The target is an SRPBCC family protein from Actinomycetes, possibly just one domain of it.

Target sequence: MKAPGPWMMAATTAIAAVGVFVVRGRHRRLGASLKEVTDRRPGDELLVGPVVQADRACTIDAAPEAVWPWIAQLGQDKAGFYSFELLENLVGCRITGSERVHPEWQKLHVGDPFRLHPRVALRVASVEPGRHLVVTSQGGDAPGNADFDMTWAFCLSSPEGLGGRPTTRLHLRERYAAHRRADRFGGGFMSVVSAVMTWRMMARLRTLVPRA

Starting minibinder sequence: SNIFNMSAEEYLEMLADEGKYSPEEKVMIIQVILYGFPDPEVSSRAYDFFSEIVDREEDEMYRGLLDPLIELLIPRLPPRYAGPLRAILEKLRQ

Predicted complex (target, then binder):
């Protein structure tokens, strides 16, 4: 092949677009209001000092009680993260089991593992069913990098005063300790990777959760 | 069967399908059409689908990704594509 094919050109354009999106900082505030970015959230107290923070938010047309079961079953070894559908569609693979609520995955306790990968687990730091889940790398199970501090908060609220239908504001916050330059680069890289994952997660949740 | 070697008509049929493909998948196919199929009637239909996707898209993240995508497409395609793509970009930014 003497020139890049149309698929290669399309892929490189898409990659470059993500790069521009990241340079413009848009991946750190997807769907979140300025108030949401600045508000204190559960788990913020777990990291002291400079952080790289990313906030993502969306509104789901269902009550928090209907949304929570989908949050409770997150995990690489459970329902996944509702995010691989784009990649699967392009290469013909399908992940099953993420399309329903699984009763066996609803029990969350402080101290439980929260798997990102078969070899990487965070730890449940705080859980309040229907309100929030906070996971942290502190006390997690990860090879060779136990001093990389991060938190991930999944916060649910129900906006008031807007009419009869229950809704949920889903606010995701990631925080990465940034005491050293290497930590800042690591956090910056993770925020890019997670932007794609959480964007798909929110899009999928808005369609998967039954309307109230 | 092989998504990498489809005809222009096959790709356009994928774009017309209302339930099988996500907006993101359709935008990838539109790019493939624009890069690989110079026929003006084919590209004109691709612009129509692209404009329709932009009209319907409410996800602020994906709208934010589409902006630099279209900006980058313009210089990478022949100059005749610039007018239609700028029109779509302006619509996206409204």

All structures and outcomes here are computed by structure prediction rather than measured, and real binding may differ.

The first mutant changes the binder's Glu25 to Leu and Ser43 to Lys. Glu25 only grazes the target's Leu86, and Ser43 has no steady contact. Computed binding goes up sharply, and this mutant becomes the incumbent. Leu25 brushes the target's Trp7, Lys43 stays clear, and the binder's Glu60 gains a salt bridge to the target's Arg26. A greasy side chain may suit the neighborhood of a tryptophan better than an acid does, but neither mutation is tested alone.

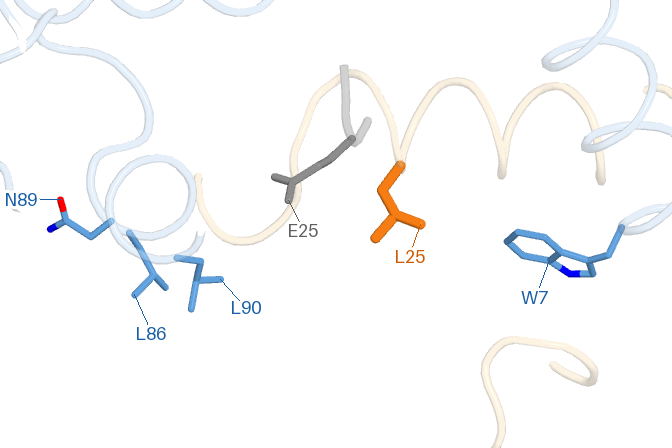
Glu25 to Leu, with the old side chain in gray, the new one in orange, and the target's Trp7, Leu86, Asn89 and Leu90 in blue. In every panel, a dashed line is a polar contact in that particular model; the description keeps to bonds found in a majority of the models.

Next come Leu25 to Met, Pro68 to Gln and Leu72 to Tyr. Leu25 lies at the edge of the target's Trp7, while in the binder's fourth helix Pro68 rests on the target's Ala17 and Val20, and Leu72 on its Ala16 and Ala17. The mutant is strongly disfavored by the calculation, which cannot place it with confidence. Longer, more polar side chains may fit poorly against this alanine-rich stretch of target helix.

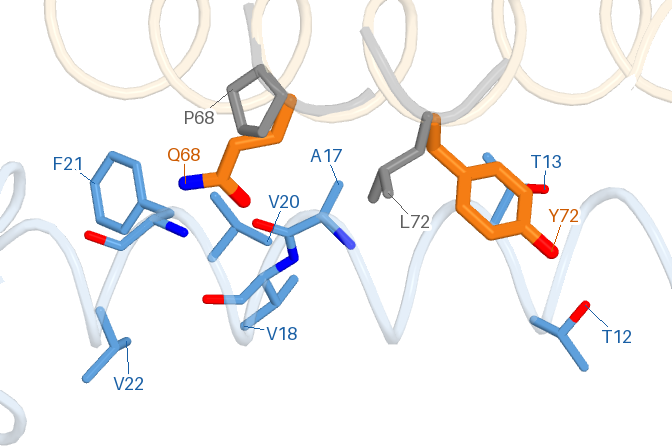
Pro68 to Gln and Leu72 to Tyr, laid onto the incumbent's pose near the target's Thr13, Ala17, Val20 and Phe21.

Pro75 to Leu and Tyr81 to Asn alter two binder residues that make no steady contact with the target. The result is a poorer predicted binder. Neither new residue reaches the target, though the salt bridge from Glu60 to the target's Arg26 disappears. The cause may lie in the binder's own fold, since the local contacts offer no explanation.

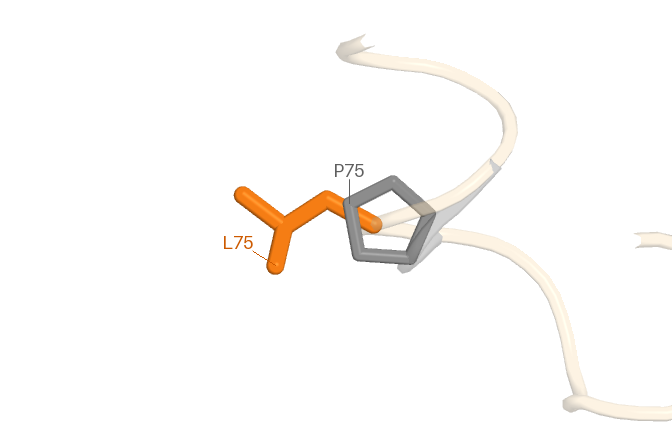
Pro75 to Leu, with no target residue near enough to draw.

The following mutant combines Val32 to Leu, Pro68 to Glu and Leu69 to Gln. Val32, in the binder's second helix, sits against the target's Pro6 and Trp7. Pro68 covers the target's Ala17 and Val20, and Leu69 its Thr13, Ala14 and Ala17. Computed binding falls steeply, and no reliable pose emerges. Burying an acid and an amide against a mostly nonpolar surface is probably costly, as both must give up water.

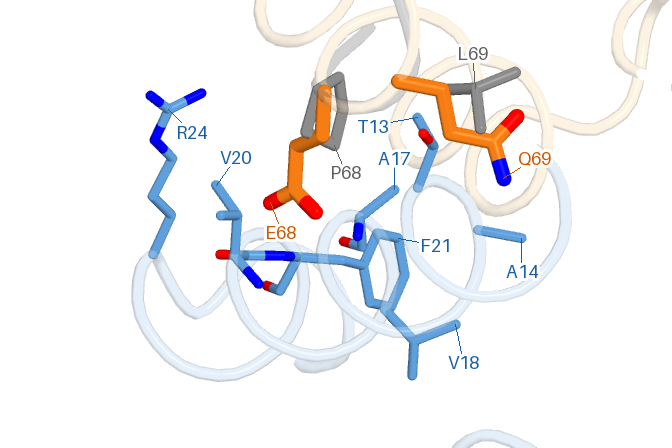
Leu69 to Gln and Pro68 to Glu, laid onto the incumbent's pose beside the target's Thr13, Ala14, Ala17 and Val20.

Ile29 to Leu, Leu69 to Ile and Leu72 to Phe all keep their positions hydrophobic. Ile29 touches the target's Trp7, and the two leucines share its helix from Thr13 to Ala17. This mutant underperforms badly in silico. Leu29 still meets Trp7 and Phe72 settles on the target's Thr13 and Ala16, but Ile69 only skims Thr13 and Ala17. Shape seems to matter here as well as greasiness, and the bulky ring or the differently branched isoleucine may spoil the fit.

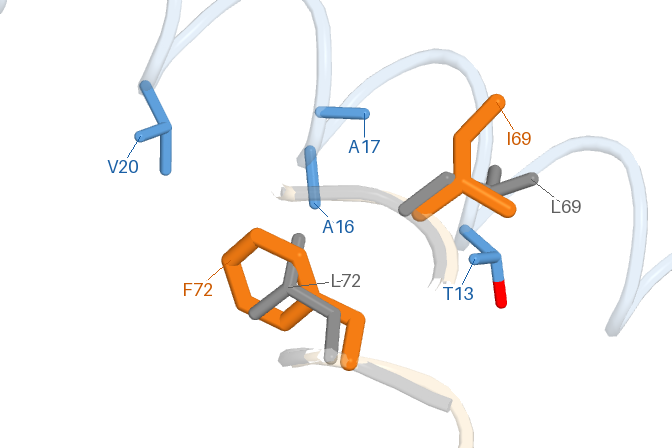
Leu72 to Phe and Leu69 to Ile near the target's Thr13, Ala16, Ala17 and Val20, with the old binder laid onto the new pose.

Leu25 to Gly, Val32 to Ser and Pro68 to Gln involve the binder's contacts with the target's Trp7, Pro6, Ala17 and Val20. The mutant is a far poorer predicted binder, with no trustworthy placement. Glycine tends to loosen a helix, and serine and glutamine put polar groups into nonpolar contacts, so any of the three could be responsible.

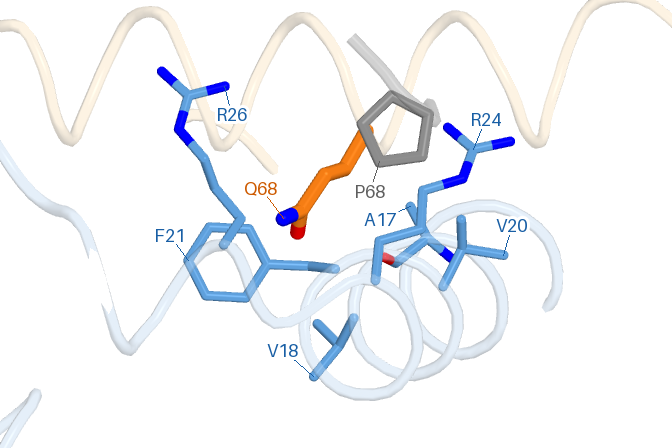
Pro68 to Gln, laid onto the incumbent's pose near the target's Ala17, Val20, Phe21 and Arg24.

Another mutant carries Val32 to Phe, Glu71 to Lys and Leu72 to Ala. Val32 meets the target's Pro6 and Trp7, Glu71 forms a salt bridge with its Arg24, and Leu72 covers its Ala16 and Ala17. Computed binding goes down a long way. Phe32 keeps the same partners, but the binder's Ile29 loses Trp7, and Ala72 hardly reaches the target. Lys71 sets a positive charge beside Arg24, a likely penalty even though the binder's Asp67 now pairs with that arginine.

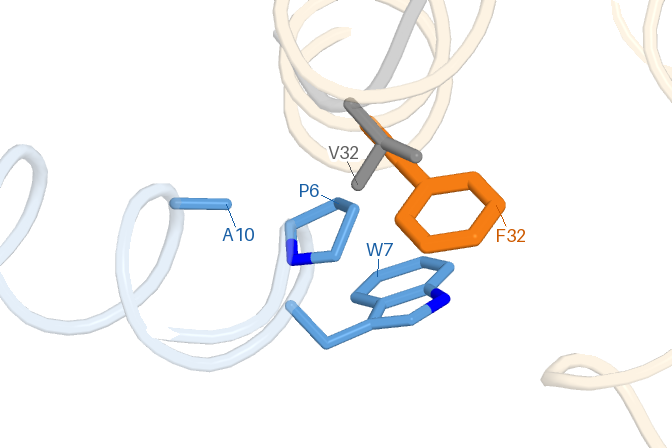
Val32 to Phe, beside the target's Pro6, Trp7 and Ala10.

Tyr11 to Lys, Leu25 to Phe and Pro68 to Ala follow. Tyr11, in the binder's first helix, both lies against and hydrogen-bonds to the target's Trp7. Leu25 grazes the same residue, and Pro68 rests on the target's Ala17 and Val20. The calculation heavily disfavors this mutant. Ala68 preserves the proline's contacts, whereas Lys11 scarcely touches Trp7 and Phe25 has no steady partner. Thinner cover around the tryptophan is a plausible cause.

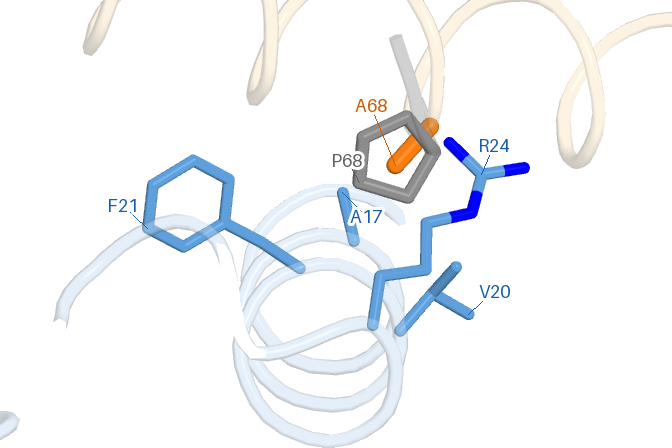
Pro68 to Ala, with the target's Ala17, Val20, Phe21 and Arg24.

The next mutations are Glu24 to Ala, Tyr62 to Phe and Leu72 to Val. In the incumbent, neither Glu24 nor Tyr62 holds a steady contact, while Leu72 lies on the target's Ala16 and Ala17. The mutant outperforms the incumbent in silico and replaces it, carrying all three mutations forward. Ala24 and Phe62 remain off the target, and Val72 packs against its Thr13 and Ala16. The binder's Gln31 also reaches Thr13 as Leu69 lets go of it, and Glu60 hydrogen-bonds to the backbone of the target's Gly31. Valine may be compact enough to let the helices settle while filling space that alanine cannot, though the other two mutations could contribute.

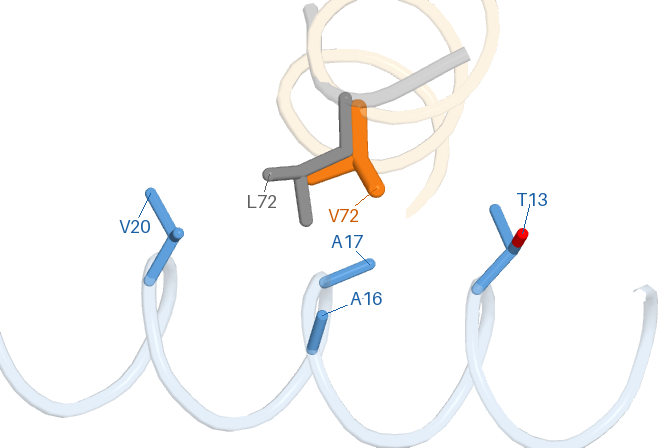
Leu72 to Val, against the target's Thr13, Ala16, Ala17 and Val20.

Tyr35 to Trp is paired with Glu71 to Ser. Tyr35 spreads over the target's Pro6, Met9 and Ala10 and hydrogen-bonds to its Thr13, while Glu71 pairs with its Arg24. Computed binding drops substantially. Trp35 retains the packing without the hydrogen bond, and Ser71 makes no steady contact. The loss of these polar links at separate parts of the interface probably explains the fall.

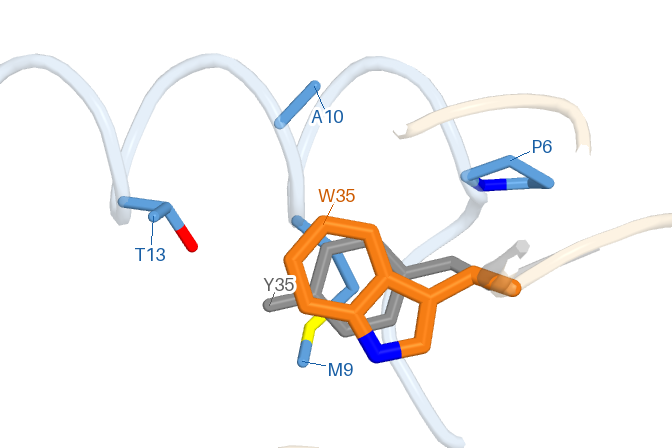
Tyr35 to Trp, over the target's Pro6, Met9, Ala10 and Thr13.

Glu60 to Arg and Glu71 to Arg reverse two binder charges. Glu60 hydrogen-bonds to the backbone of the target's Gly31, and Glu71 bridges to its Arg24. This is a much poorer predicted binder, and its pose is uncertain. The target presents both Arg24 and Arg26 in this region, so additional arginines are likely to be repelled.

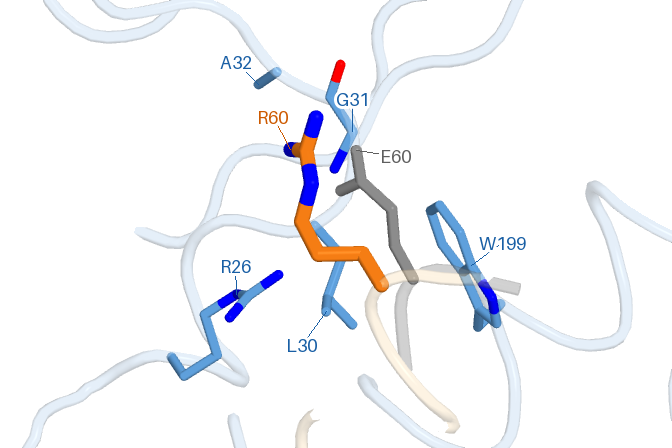
Glu60 to Arg, laid onto the incumbent's pose near the target's Arg26, Leu30, Gly31 and Trp199.

Ile3 to Ala comes with Asp67 to Glu. Ile3, in the binder's opening loop, meets the target's Trp7 through both packing and a backbone hydrogen bond, and Asp67 lightly touches the target's Arg24. Computed binding is essentially unchanged, so the incumbent stays. Ala3 keeps the backbone bond but gives up the packing, and Glu67 forms a salt bridge with the target's Arg26. Either both changes matter little or they offset each other.

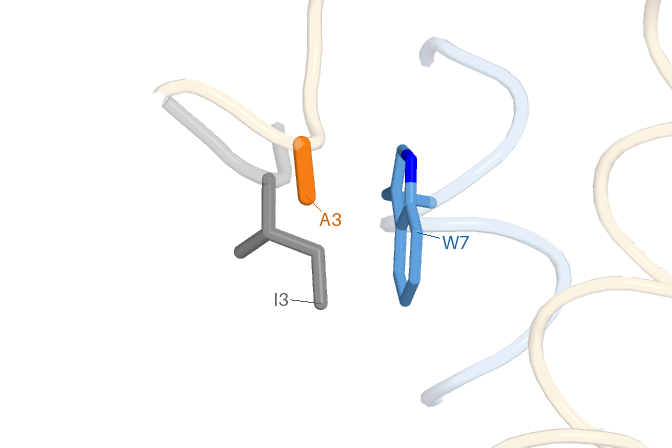
Ile3 to Ala, next to the target's Trp7.

Asp59 to Glu, Glu60 to Asn and Glu71 to Lys alter three binder acids, which respectively engage the target's Trp199, Gly31 backbone and Arg24. The mutant is strongly disfavored by the calculation and has no dependable pose. Removing one negative charge and reversing another near the target's arginines is the likeliest reason, and the longer Glu59 may also misplace the hydrogen bond to Trp199.

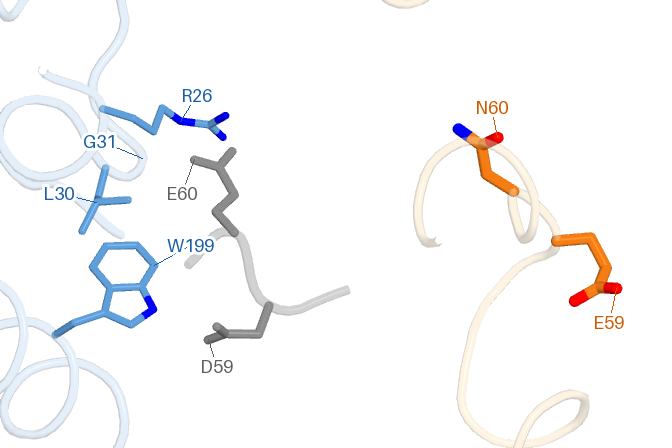
Glu60 to Asn and Asp59 to Glu, laid onto the incumbent's pose by the target's Arg26, Leu30, Gly31 and Trp199.

Met28 to Phe and Met61 to Val replace two binder methionines. Met28 lies on the target's Trp7 and Ala10, and Met61 reaches its Leu30, Ala195 and Trp199. In silico, the mutant underperforms by a wide margin. Phe28 adds contact with the target's Ala11, while Val61 no longer reaches Ala195. Methionine's long, flexible chain may fit these sites better than a rigid ring or a short branch, but the two effects cannot be separated.

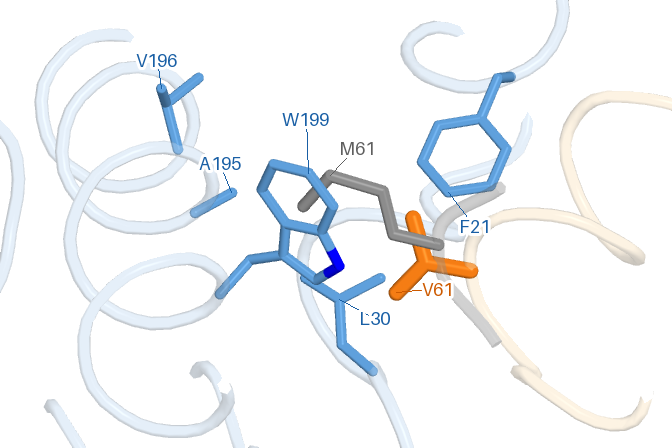
Met61 to Val, among the target's Phe21, Leu30, Ala195, Val196 and Trp199.

Leu25 to Phe is now combined with Pro68 to Asp. Leu25 brushes the target's Trp7, and Pro68 sits on its Ala17 and Val20. Computed binding goes down markedly. Yet Phe25 packs against Trp7, and Asp68 adds salt bridges to the target's Arg24 and Arg26 and a hydrogen bond to its Phe21 backbone. These contacts do not account for the outcome, although partly burying a charge against Ala17 and Val20 could cost more than the new bonds return.

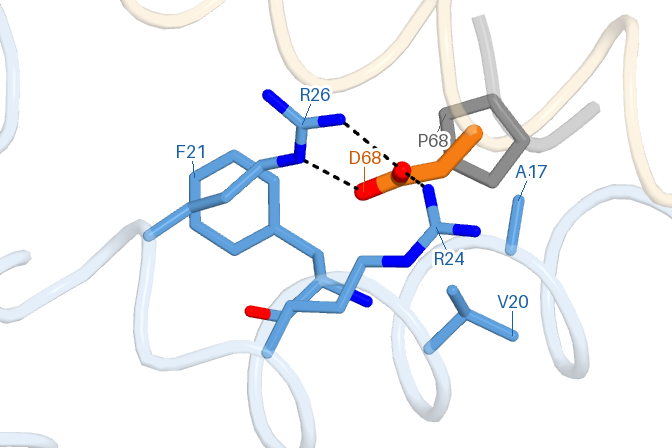
Pro68 to Asp, with the target's Ala17, Val20, Phe21, Arg24 and Arg26.

Tyr35 to Lys, Pro68 to Ile and Val72 to Gln all face the same target helix. Tyr35 covers the target's Pro6, Met9 and Ala10 and bonds to its Thr13, Pro68 meets Ala17 and Val20, and Val72 meets Thr13 and Ala16. The result is a far poorer predicted binder. Lys35 still hydrogen-bonds to Thr13 but abandons Pro6 and Ala10, Ile68 extends to the target's Phe21, and Gln72 shifts to Ala17. The binder's Arg76 also loses its bond to the target's Thr12. Together with the Trp35 mutant, this suggests that position 35 needs both the ring and the hydrogen bond.

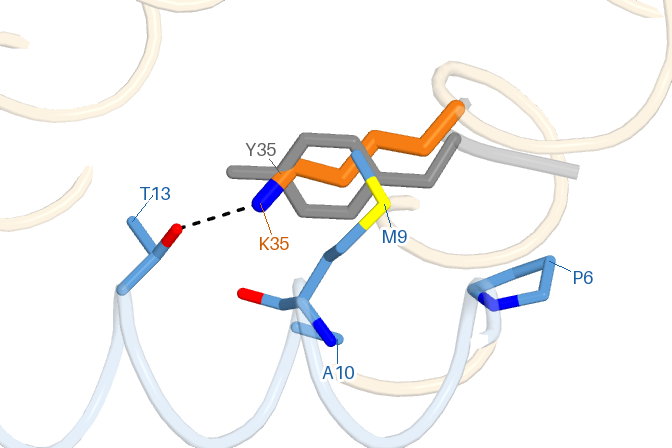
Tyr35 to Lys, beside the target's Pro6, Met9, Ala10 and Thr13.

A further mutant has Asp59 to Lys, Leu65 to Phe and Leu73 to Phe. Asp59 hydrogen-bonds to the target's Trp199, Leu65 nestles against its Val18 and Phe21, and Leu73 just reaches its Thr13. Computed binding plunges, leaving no confident placement. Lysine cannot accept a hydrogen bond as aspartate does, and the added rings may crowd the interface or the binder's core.

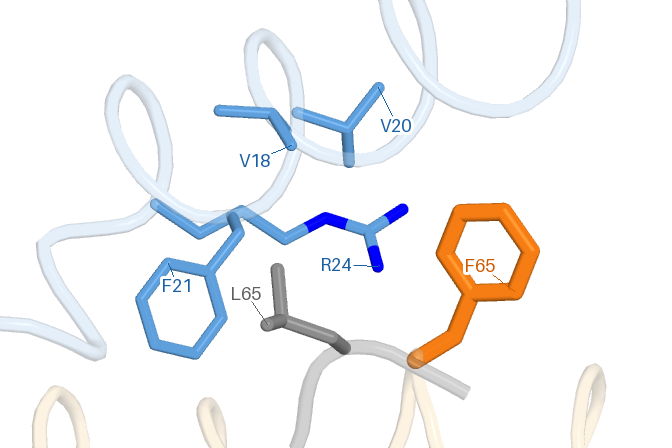
Leu65 to Phe, laid onto the incumbent's pose near the target's Val18, Val20, Phe21 and Arg24.

Asp48 to Glu accompanies Pro68 to Ala. Asp48, in the binder's third helix, has no steady target contact, and Pro68 rests on the target's Ala17 and Val20. The calculation rates this mutant about level with the incumbent, which is retained. Glu48 stays clear, while Ala68 keeps the proline's partners and adds the target's Phe21. A small nonpolar residue appears sufficient here, so the earlier drop with Ala68 more likely came from Lys11 or Phe25.

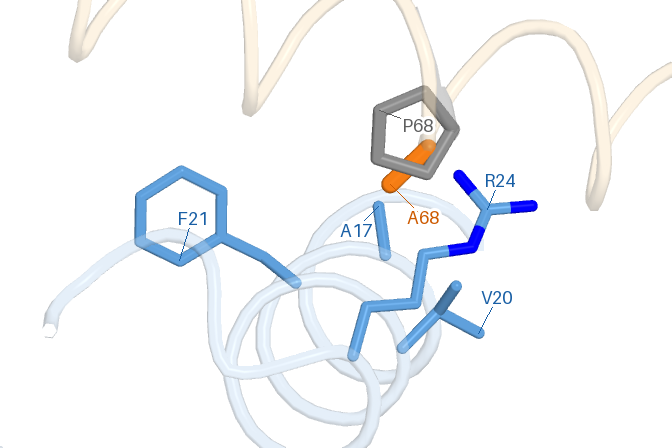
Pro68 to Ala, near the target's Ala17, Val20, Phe21 and Arg24.

The best design overall carries Glu24 to Ala, Glu25 to Leu, Ser43 to Lys, Tyr62 to Phe and Leu72 to Val. It is a far better predicted binder than the start, with a confidently modelled interface.

Final sequence: SNIFNMSAEEYLEMLADEGKYSPALKVMIIQVILYGFPDPEVKSRAYDFFSEIVDREEDEMFRGLLDPLIEVLIPRLPPRYAGPLRAILEKLRQ

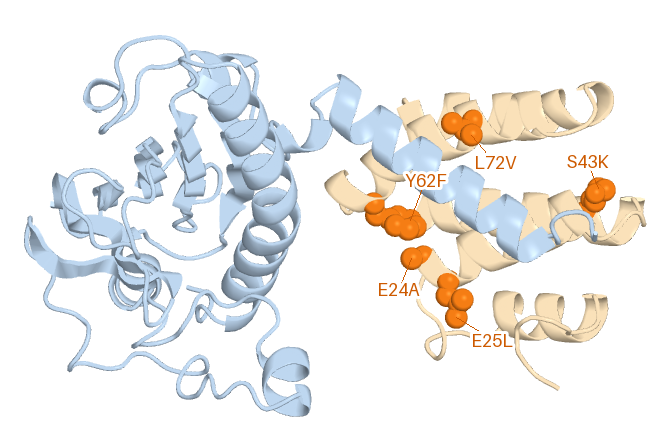
The whole final complex, with the target in pale blue, the binder in pale orange and side chains that differ from the start as orange spheres.

The predictions favor a binder that fits closely along the target's helix from Pro6 to Arg24, although every mutant carries several mutations and single-position preferences remain inferences. Around the target's Trp7, they favor a hydrophobic cluster of Tyr11, Met28, Ile29 and Val32, with Leu25 at its edge and Phe4 alongside. Tyr35 supplies a ring for the target's Pro6, Met9 and Ala10 and a hydrogen bond to its Thr13, which Arg76 also engages. Along the target's Thr13 to Phe21, the preference is for leucine at binder positions 65 and 69, proline or alanine at 68, and valine at 72.

Farther on, the predictions favor the long Met61 against the target's Leu30, Ala195 and Trp199, and acids at the rim: Asp59 for the target's Trp199, Glu60 for its Gly31 backbone and especially Glu71 for its Arg24. They disfavor positive charges near the target's arginines, polar groups on its alanine-rich face, and bulky rings in place of snug aliphatic side chains, even when a mutation adds contacts.